# Editing a nanobody against an ABM domain-containing protein

The site on this ABM domain-containing protein, from the bacterial candidate phyla, poses a problem of mixed chemistry. Its helices and loops place leucines and threonines among lysines, an arginine and a glutamate. A binder has to cover nonpolar surface while compensating any polar groups that it takes away from water.

Target sequence: MFFFTDLLINYFFVNYFCMVITTLESIVKEKKWKTLQGAYRNLAKTSKNRPSESFLIQSLDNPSLWRIISIWKDMETLQKVRESGKTPTGILIFREAGAEPTLTIFDVKGIL

Starting nanobody (VHH): EVQLVESGGGLVQAGGSLRLSCVASGISDDMERAAWYRQPPGNERDWVATISDDLPYYADSVKGRFTVSRDNAKNTLYLQMNSLEPEDTATYYCWDLERDIWGQGTLVTVSS

Computed backbone of the complex, before any changes:
Amino acid sequence: MFFFTDLLINYFFVNYFCMVITTLESIVKEKKWKTLQGAYRNLAKTSKNRPSESFLIQSLDNPSLWRIISIWKDMETLQKVRESGKTPTGILIFREAGAEPTLTIFDVKGIL
Amino acid sequence: EVQLVESGGGLVQAGGSLRLSCVASGISDDMERAAWYRQPPGNERDWVATISDDLPYYADSVKGRFTVSRDNAKNTLYLQMNSLEPEDTATYYCWDLERDIWGQGTLVTVSS
């Protein structure tokens, strides 16, 4: 039965299809791994336009490879950060650790 | 050219107070996000406090003892440090997060 759930289903579809995922990635020198983790913890608190979820991850196959994965509720929220003219928080986090990250942006095409 | 200059450091007895200043020159906009970090002797830089759109954020170790503030008319960031402890001994740096620039640091020494 989907009559009551039409609005609820439409609400879920809008939220899921609007999501955008960003990846900031860099090699980080081992002596800076603690610095990177501290910067992530400290700077995320201060950001106005935050992602819905954020992850700092380290590659198991190449431990010097680090990423910040961010889930944004919609492109508008991400564009506010990108169009601000200010250095995004994720980039500042990597730069504190002496790294310059590469940004990749993904549209979400499916969720299980 | 934007420059940040810290001042107000010095030698103080445990339980004392100091007020640090960070004067920004060559800026055309306010310091919307600005921070204090400190580097204890022989250690990495640690986050102390951030001010973002007049909202202050503090590391647990300084909450209730330190107050961050700014005067946009003077392009100055302040750190009021009360109830100083020997563990607060460090070089204190200011950081303009949006422009990603650091000051040169000012030394604070807290003696027993």

All structures here, and every gain or loss in binding, are computed predictions that no measurement has checked. Residues are numbered sequentially along each chain, not by an antibody scheme. Each candidate is made from the working design, the best so far, and compared with it.

## Candidate 1: D53G and E98D

In the binder's CDR2, D53 lies against target K48 and forms a salt bridge with it. In CDR3, E98 rests on target K86. This candidate removes the first side chain and shortens the second.

Predicted binding is about the same, and neither edit is kept. G53 has no lasting contact, while D98 gains a salt bridge to target K86 and backbone hydrogen bonds with target T87. Binder E32 loses its own bridge to K86, so gains and losses may cancel.

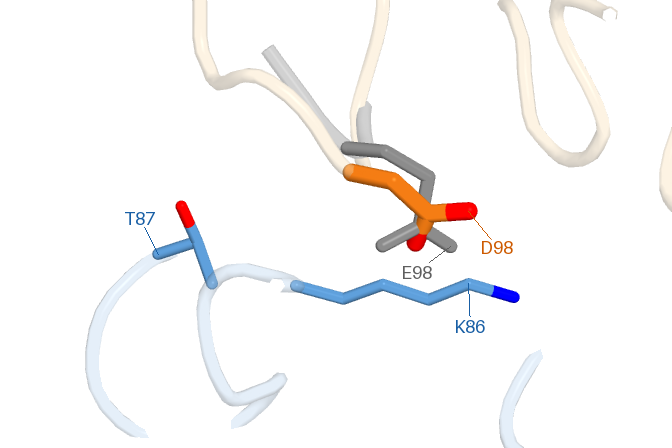
E98D beside target K86 and T87, with the old side chain in gray, the new one in orange and target residues in blue. These views use one predicted model apiece and draw its polar contacts as dashes; some don't hold up in repeat predictions, and the text doesn't count them.

## Candidate 2: L97S

L97, in CDR3, sits against target L92, and serine makes this position small and polar. The edit is expected to hurt and is dropped. The model cannot place the variant reliably, but the loss of a leucine-to-leucine hydrophobic contact is a plausible cause.

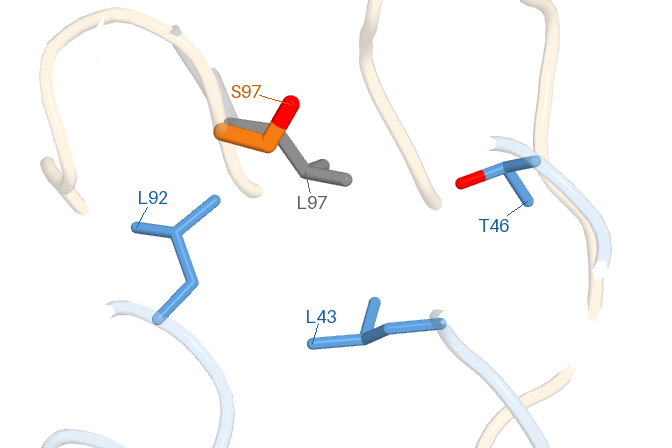
L97S, laid onto the earlier design's pose, near target L43, T46 and L92.

## Candidate 3: W95R

W95 in CDR3 covers target L43 and L92. Arginine replaces its aromatic rings with a flexible, positively charged side chain.

The predicted effect is large and positive, and W95R enters the working design. Binder R95 forms a salt bridge with target E96, the neighbor of the target's own R95. Binder L97 now reaches target L43, and binder R33 hydrogen-bonds to the backbone of target L43 and T46. The likely advantage is that an acid gains a charged partner while L97 keeps the leucines covered.

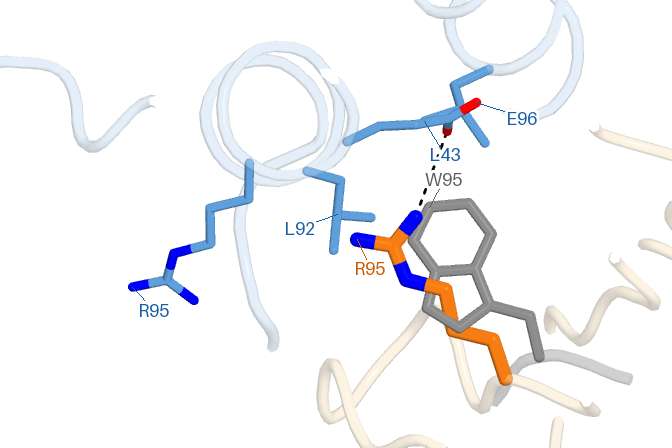
Binder W95R among target L43, L92, R95 and E96.

## Candidate 4: S52K and D100E

S52 in CDR2 touches target T46 and hydrogen-bonds to its backbone. D100 in CDR3 lies against target T87 and L92 and pairs with the charge of target R95. Both edits lengthen the side chain.

This candidate is expected to be a much weaker binder and is set aside, with no dependable structure to inspect. Lysine may be repelled by target K48, or glutamate may overshoot its partner, but the effects cannot be separated.

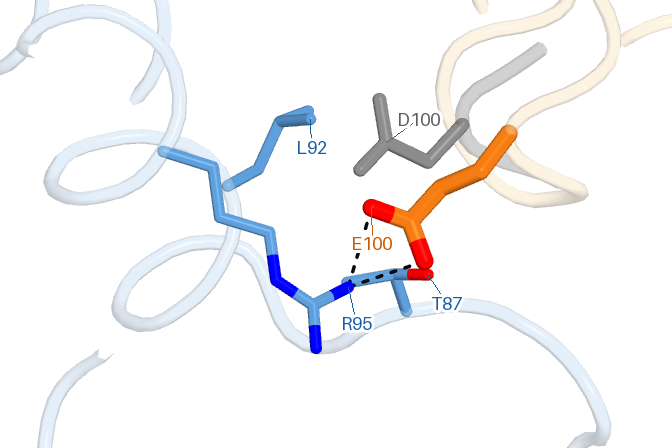
D100E beside target T87, L92 and R95.

## Candidate 5: D100G

Glycine removes the side chain with which binder D100 meets target T87, L92 and R95. The edit is predicted to weaken binding sharply, so D100 stays. No clear binding arrangement emerges. Losing the salt bridge and packing probably matters, and glycine may also loosen CDR3.

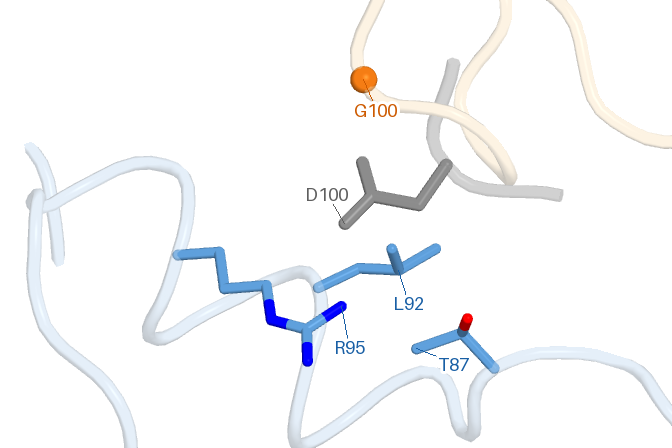
D100G with target T87, L92 and R95.

## Candidate 6: R95F and L97W

Binder R95 pairs with target E96, and L97 covers target L43 and L92. Here both become aromatic.

The pair is expected to hurt greatly and is discarded. The geometry of the complex is uncertain, but phenylalanine cannot form the salt bridge, and tryptophan may be too bulky for the leucine's space. Either could be responsible.

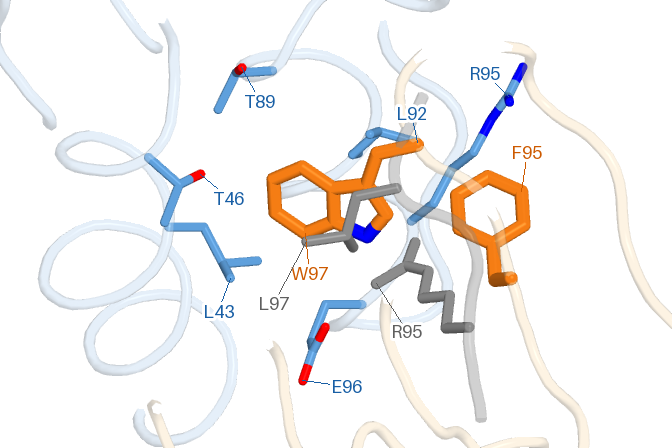
Binder R95F and L97W near target L43, T46, T89, L92, R95 and E96.

## Candidate 7: D53G

This time D53G comes alone, removing the binder acid that touches and pairs with target K48. The predicted effect is neutral, and the working design keeps D53. G53 makes no steady contact, and binder R33 loses its bonds to the target backbone. The bridge may be worth little because water can solvate the lysine about as well.

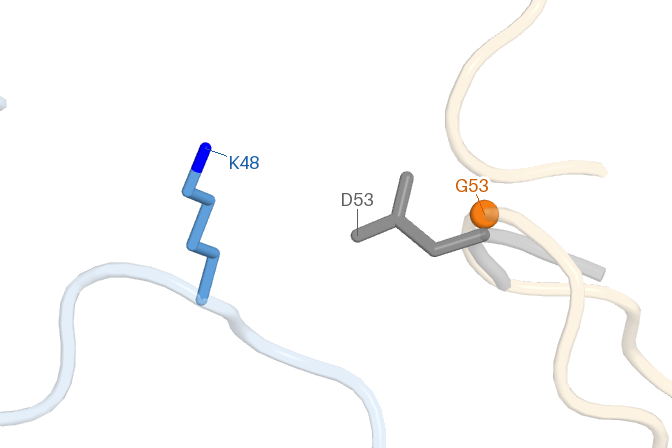
D53G next to target K48.

## Candidate 8: E98D and D100N

In the working design, E98 rests on target K86, forms a salt bridge with it and makes backbone hydrogen bonds with target T87. D100 meets target T87, L92 and R95. The edits shorten the first acid and turn the second into a neutral amide.

The predicted effect is strongly negative, and neither is carried forward. With no trustworthy model of the complex, suspicion falls on the lost charge at position 100, in line with D100G.

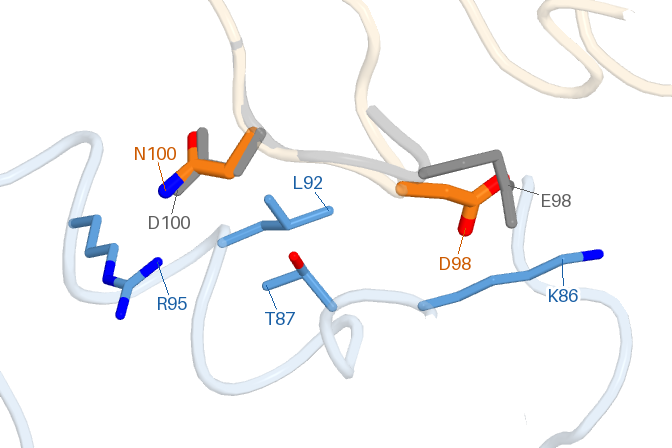
E98D and D100N, laid onto the earlier design's pose, with target K86, T87, L92 and R95.

## Candidate 9: E98D

The only edit here shortens binder E98, the partner of target K86 and T87, by one methylene. It is predicted to strengthen binding and joins the working design.

D98 makes the same contacts as E98, while binder R33 loses its bonds to the target backbone and its contact with target S47. The contacts do not explain the gain, although a shorter side chain may give up less freedom on binding. The result also points to D100N as the liability in candidate 8.

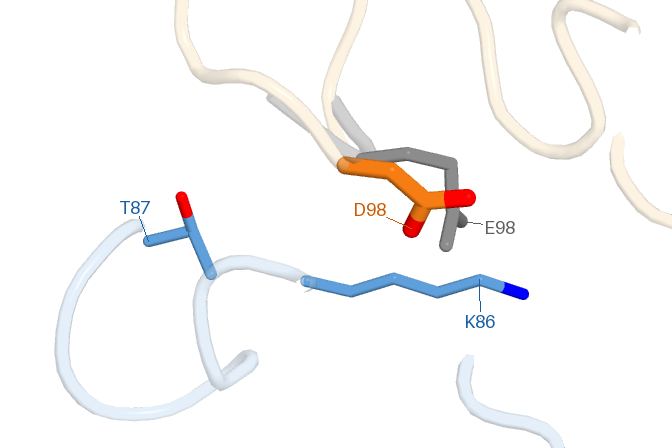
E98D against target K86 and T87.

## Candidate 10: E32D

The same shortening is applied in CDR1, where E32 forms a salt bridge with target K86. Binding is expected to be essentially unchanged, and E32 stays. D32 keeps the bridge, which suggests that either acid can reach the flexible lysine.

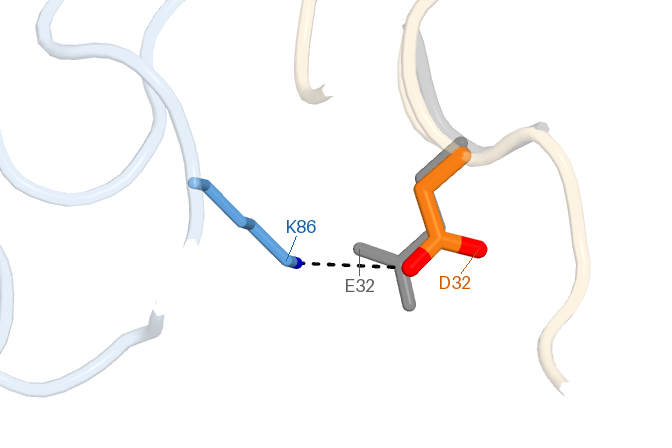
E32D beside target K86.

## Candidate 11: R33L and L97E

R33 in CDR1 lies along target T46 and hydrogen-bonds to it and to target T89. Binder L97 covers target L43 and L92. The edits make the charged position nonpolar and the nonpolar one charged.

The result is expected to be a far weaker binder and is rejected. Its placement on the target is unresolved. Leucine cannot supply arginine's hydrogen bonds, and a carboxylate is costly to bury against leucines, so both edits may contribute.

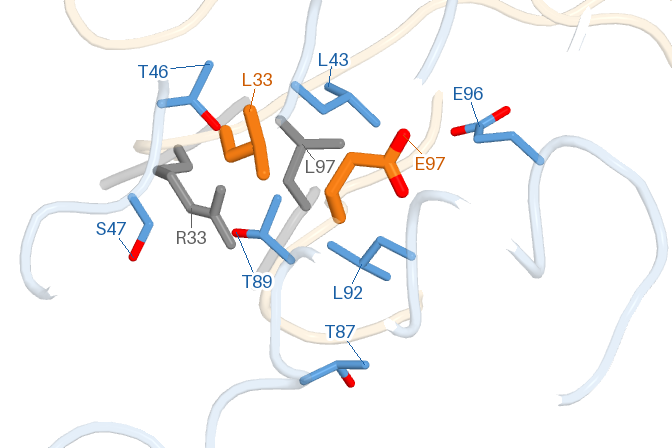
R33L and L97E with target L43, T46, S47, T87, T89, L92 and E96.

## Candidate 12: T50A and L55T

Both edits fall in CDR2, where T50 rests on target T46 and L55 has no persistent target contact. Together they are expected to help, and both enter the working design.

A50 only grazes T46, and T55 still has no steady partner, but binder Y57 gains a hydrogen bond to the backbone of target K45. Smaller side chains may let the loop settle differently. Neither edit can be credited alone.

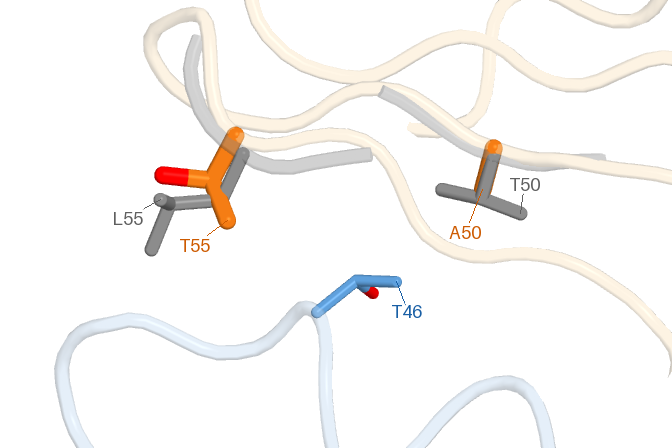
T50A and L55T, shown with target T46.

## Candidate 13: S52D and R95Q

Binder S52, which touches target T46 and bonds to its backbone, becomes an acid. Binder R95, the partner of target E96, becomes neutral.

These edits are predicted to weaken binding greatly and are not kept. D52 still touches T46 but bonds to the backbone of target K48 instead. Q95 merely brushes target L92, and binder L97 slips off target L43. The lost salt bridge is a likely cause, though S52D may share the blame.

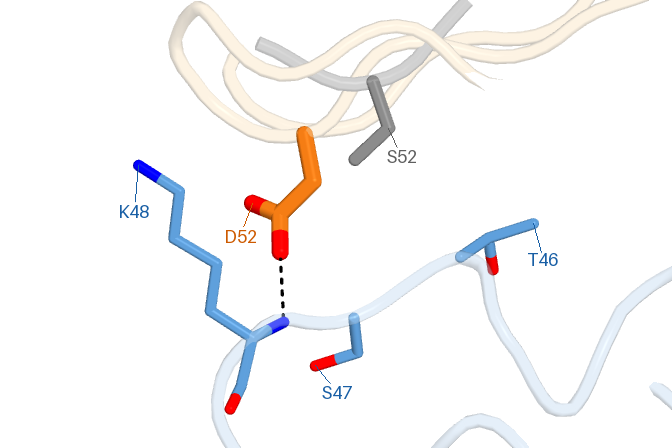
S52D near target T46, S47 and K48.

## Candidate 14: L97Q

Glutamine puts a polar group of similar size where binder L97 meets target L43 and L92. The predicted effect is negative, so leucine remains.

Q97 makes only glancing contact with target L43, T46, T87 and L92. Binder R33 gains a bond to the backbone of L43, but binder Y57 loses its bond to target K45. As with serine, a polar side chain seems a poor match for this patch.

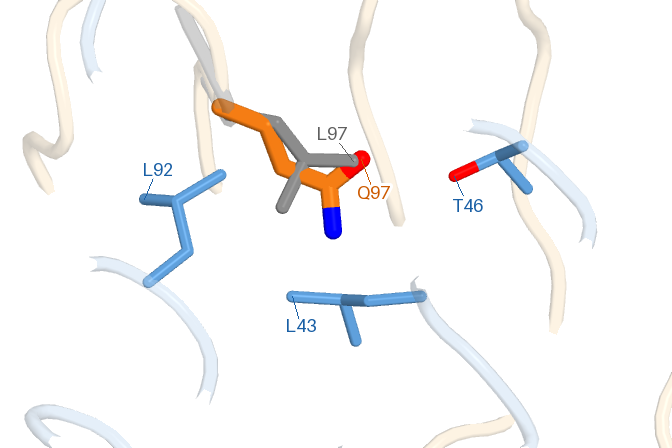
L97Q among target L43, T46 and L92.

## Candidate 15: D100V

Binder D100 combines packing against target T87 and L92 with a salt bridge to target R95. Valine offers a branched, nonpolar alternative. It is expected to hurt severely and is dropped. The model settles on no reliable complex, but nonpolar surface apparently cannot stand in for the charge pair.

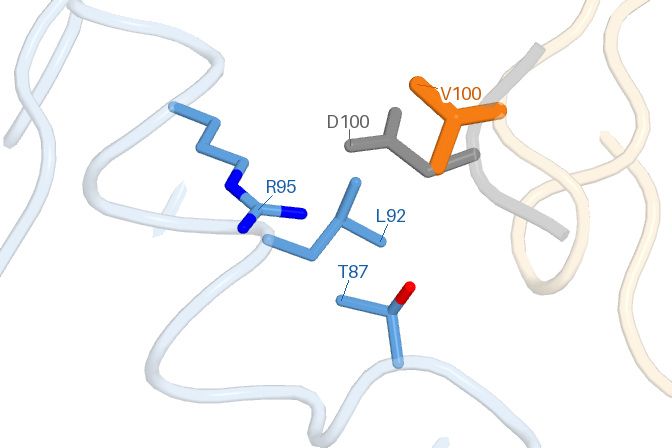
D100V beside target T87, L92 and R95.

## Candidate 16: S52N

Asparagine replaces binder S52, which touches target T46 and hydrogen-bonds to its backbone. Predicted binding hardly moves, and S52 is retained.

N52 preserves the hydrogen bond and leans on target K48, against which binder D53 no longer packs. Binder R33 adds contacts with target L43 and S47, and binder W47 with target K45. Keeping the backbone bond may be why the edit is tolerated.

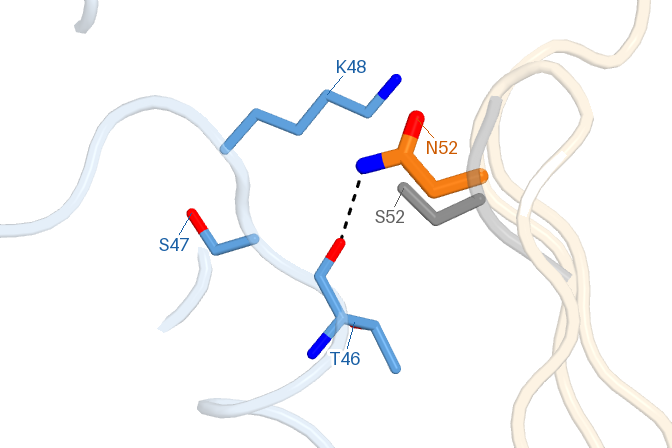
S52N with target T46, S47 and K48.

## Candidate 17: E32G and R95Q

In the working design, E32 forms salt bridges with target K48 and K86, and binder R95 pairs with target E96. The edits remove both binder charges.

The predicted effect is large and negative, and the working design stands. G32 has no stable contact, and Q95 only skims target L92. Both candidates containing R95Q fare badly, which implicates the bridge to E96, although that edit is never tested alone.

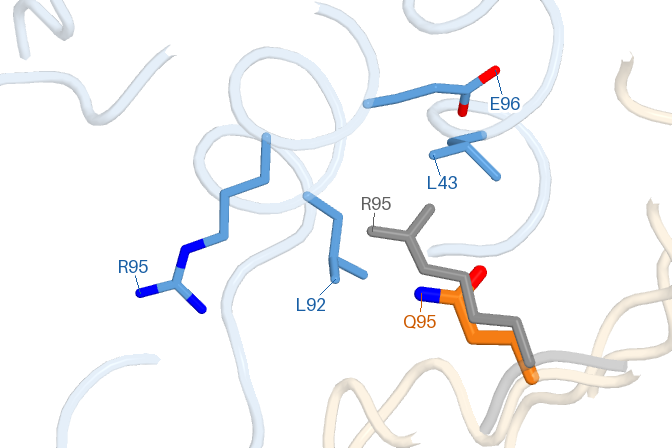
Binder R95Q near target L43, L92, R95 and E96.

## The design with T50A, L55T, W95R and E98D

The best design overall carries these four edits. It is expected to be a much stronger binder than the starting nanobody, and its interface is modelled with confidence.

Final sequence: EVQLVESGGGLVQAGGSLRLSCVASGISDDMERAAWYRQPPGNERDWVAAISDDTPYYADSVKGRFTVSRDNAKNTLYLQMNSLEPEDTATYYCRDLDRDIWGQGTLVTVSS

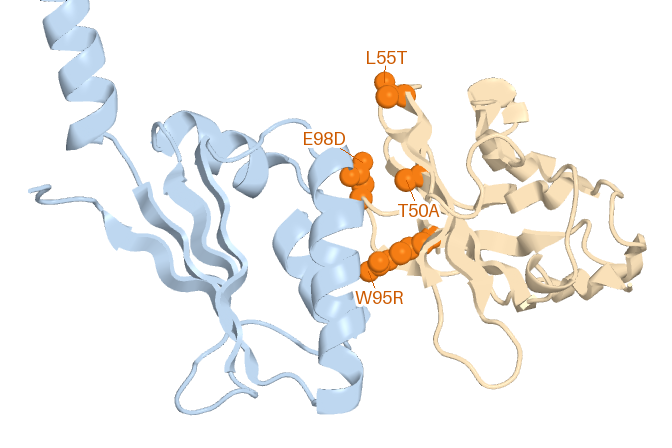
The whole final complex, with the target in pale blue, the binder in pale orange and the side chains that differ from the start as orange spheres.

## What this target wants from a binder

The predictions favor a CDR3 that combines a hydrophobic contact with matched charges. Leucine at binder position 97 covers target L43 and L92, arginine at 95 pairs with target E96, and aspartate at 100 pairs with target R95. With these in place, aspartate is favored over glutamate at 98, beside target K86 and T87.

Around this core, binder R33 and S52 hydrogen-bond to target T46, and alanine at 50 with threonine at 55 is favored as a pair. Framework residues Y37, E44 and W47 meet target E96, K32 and N42, respectively, but no edit tests them. E32D, S52N and D53G each leave predicted binding about the same, and D53G suggests that not every salt bridge matters.

The predictions argue against polar residues at 97 and against replacing D100. Every candidate that gives up binder R95 or R33 also fares much worse, though always alongside a second edit.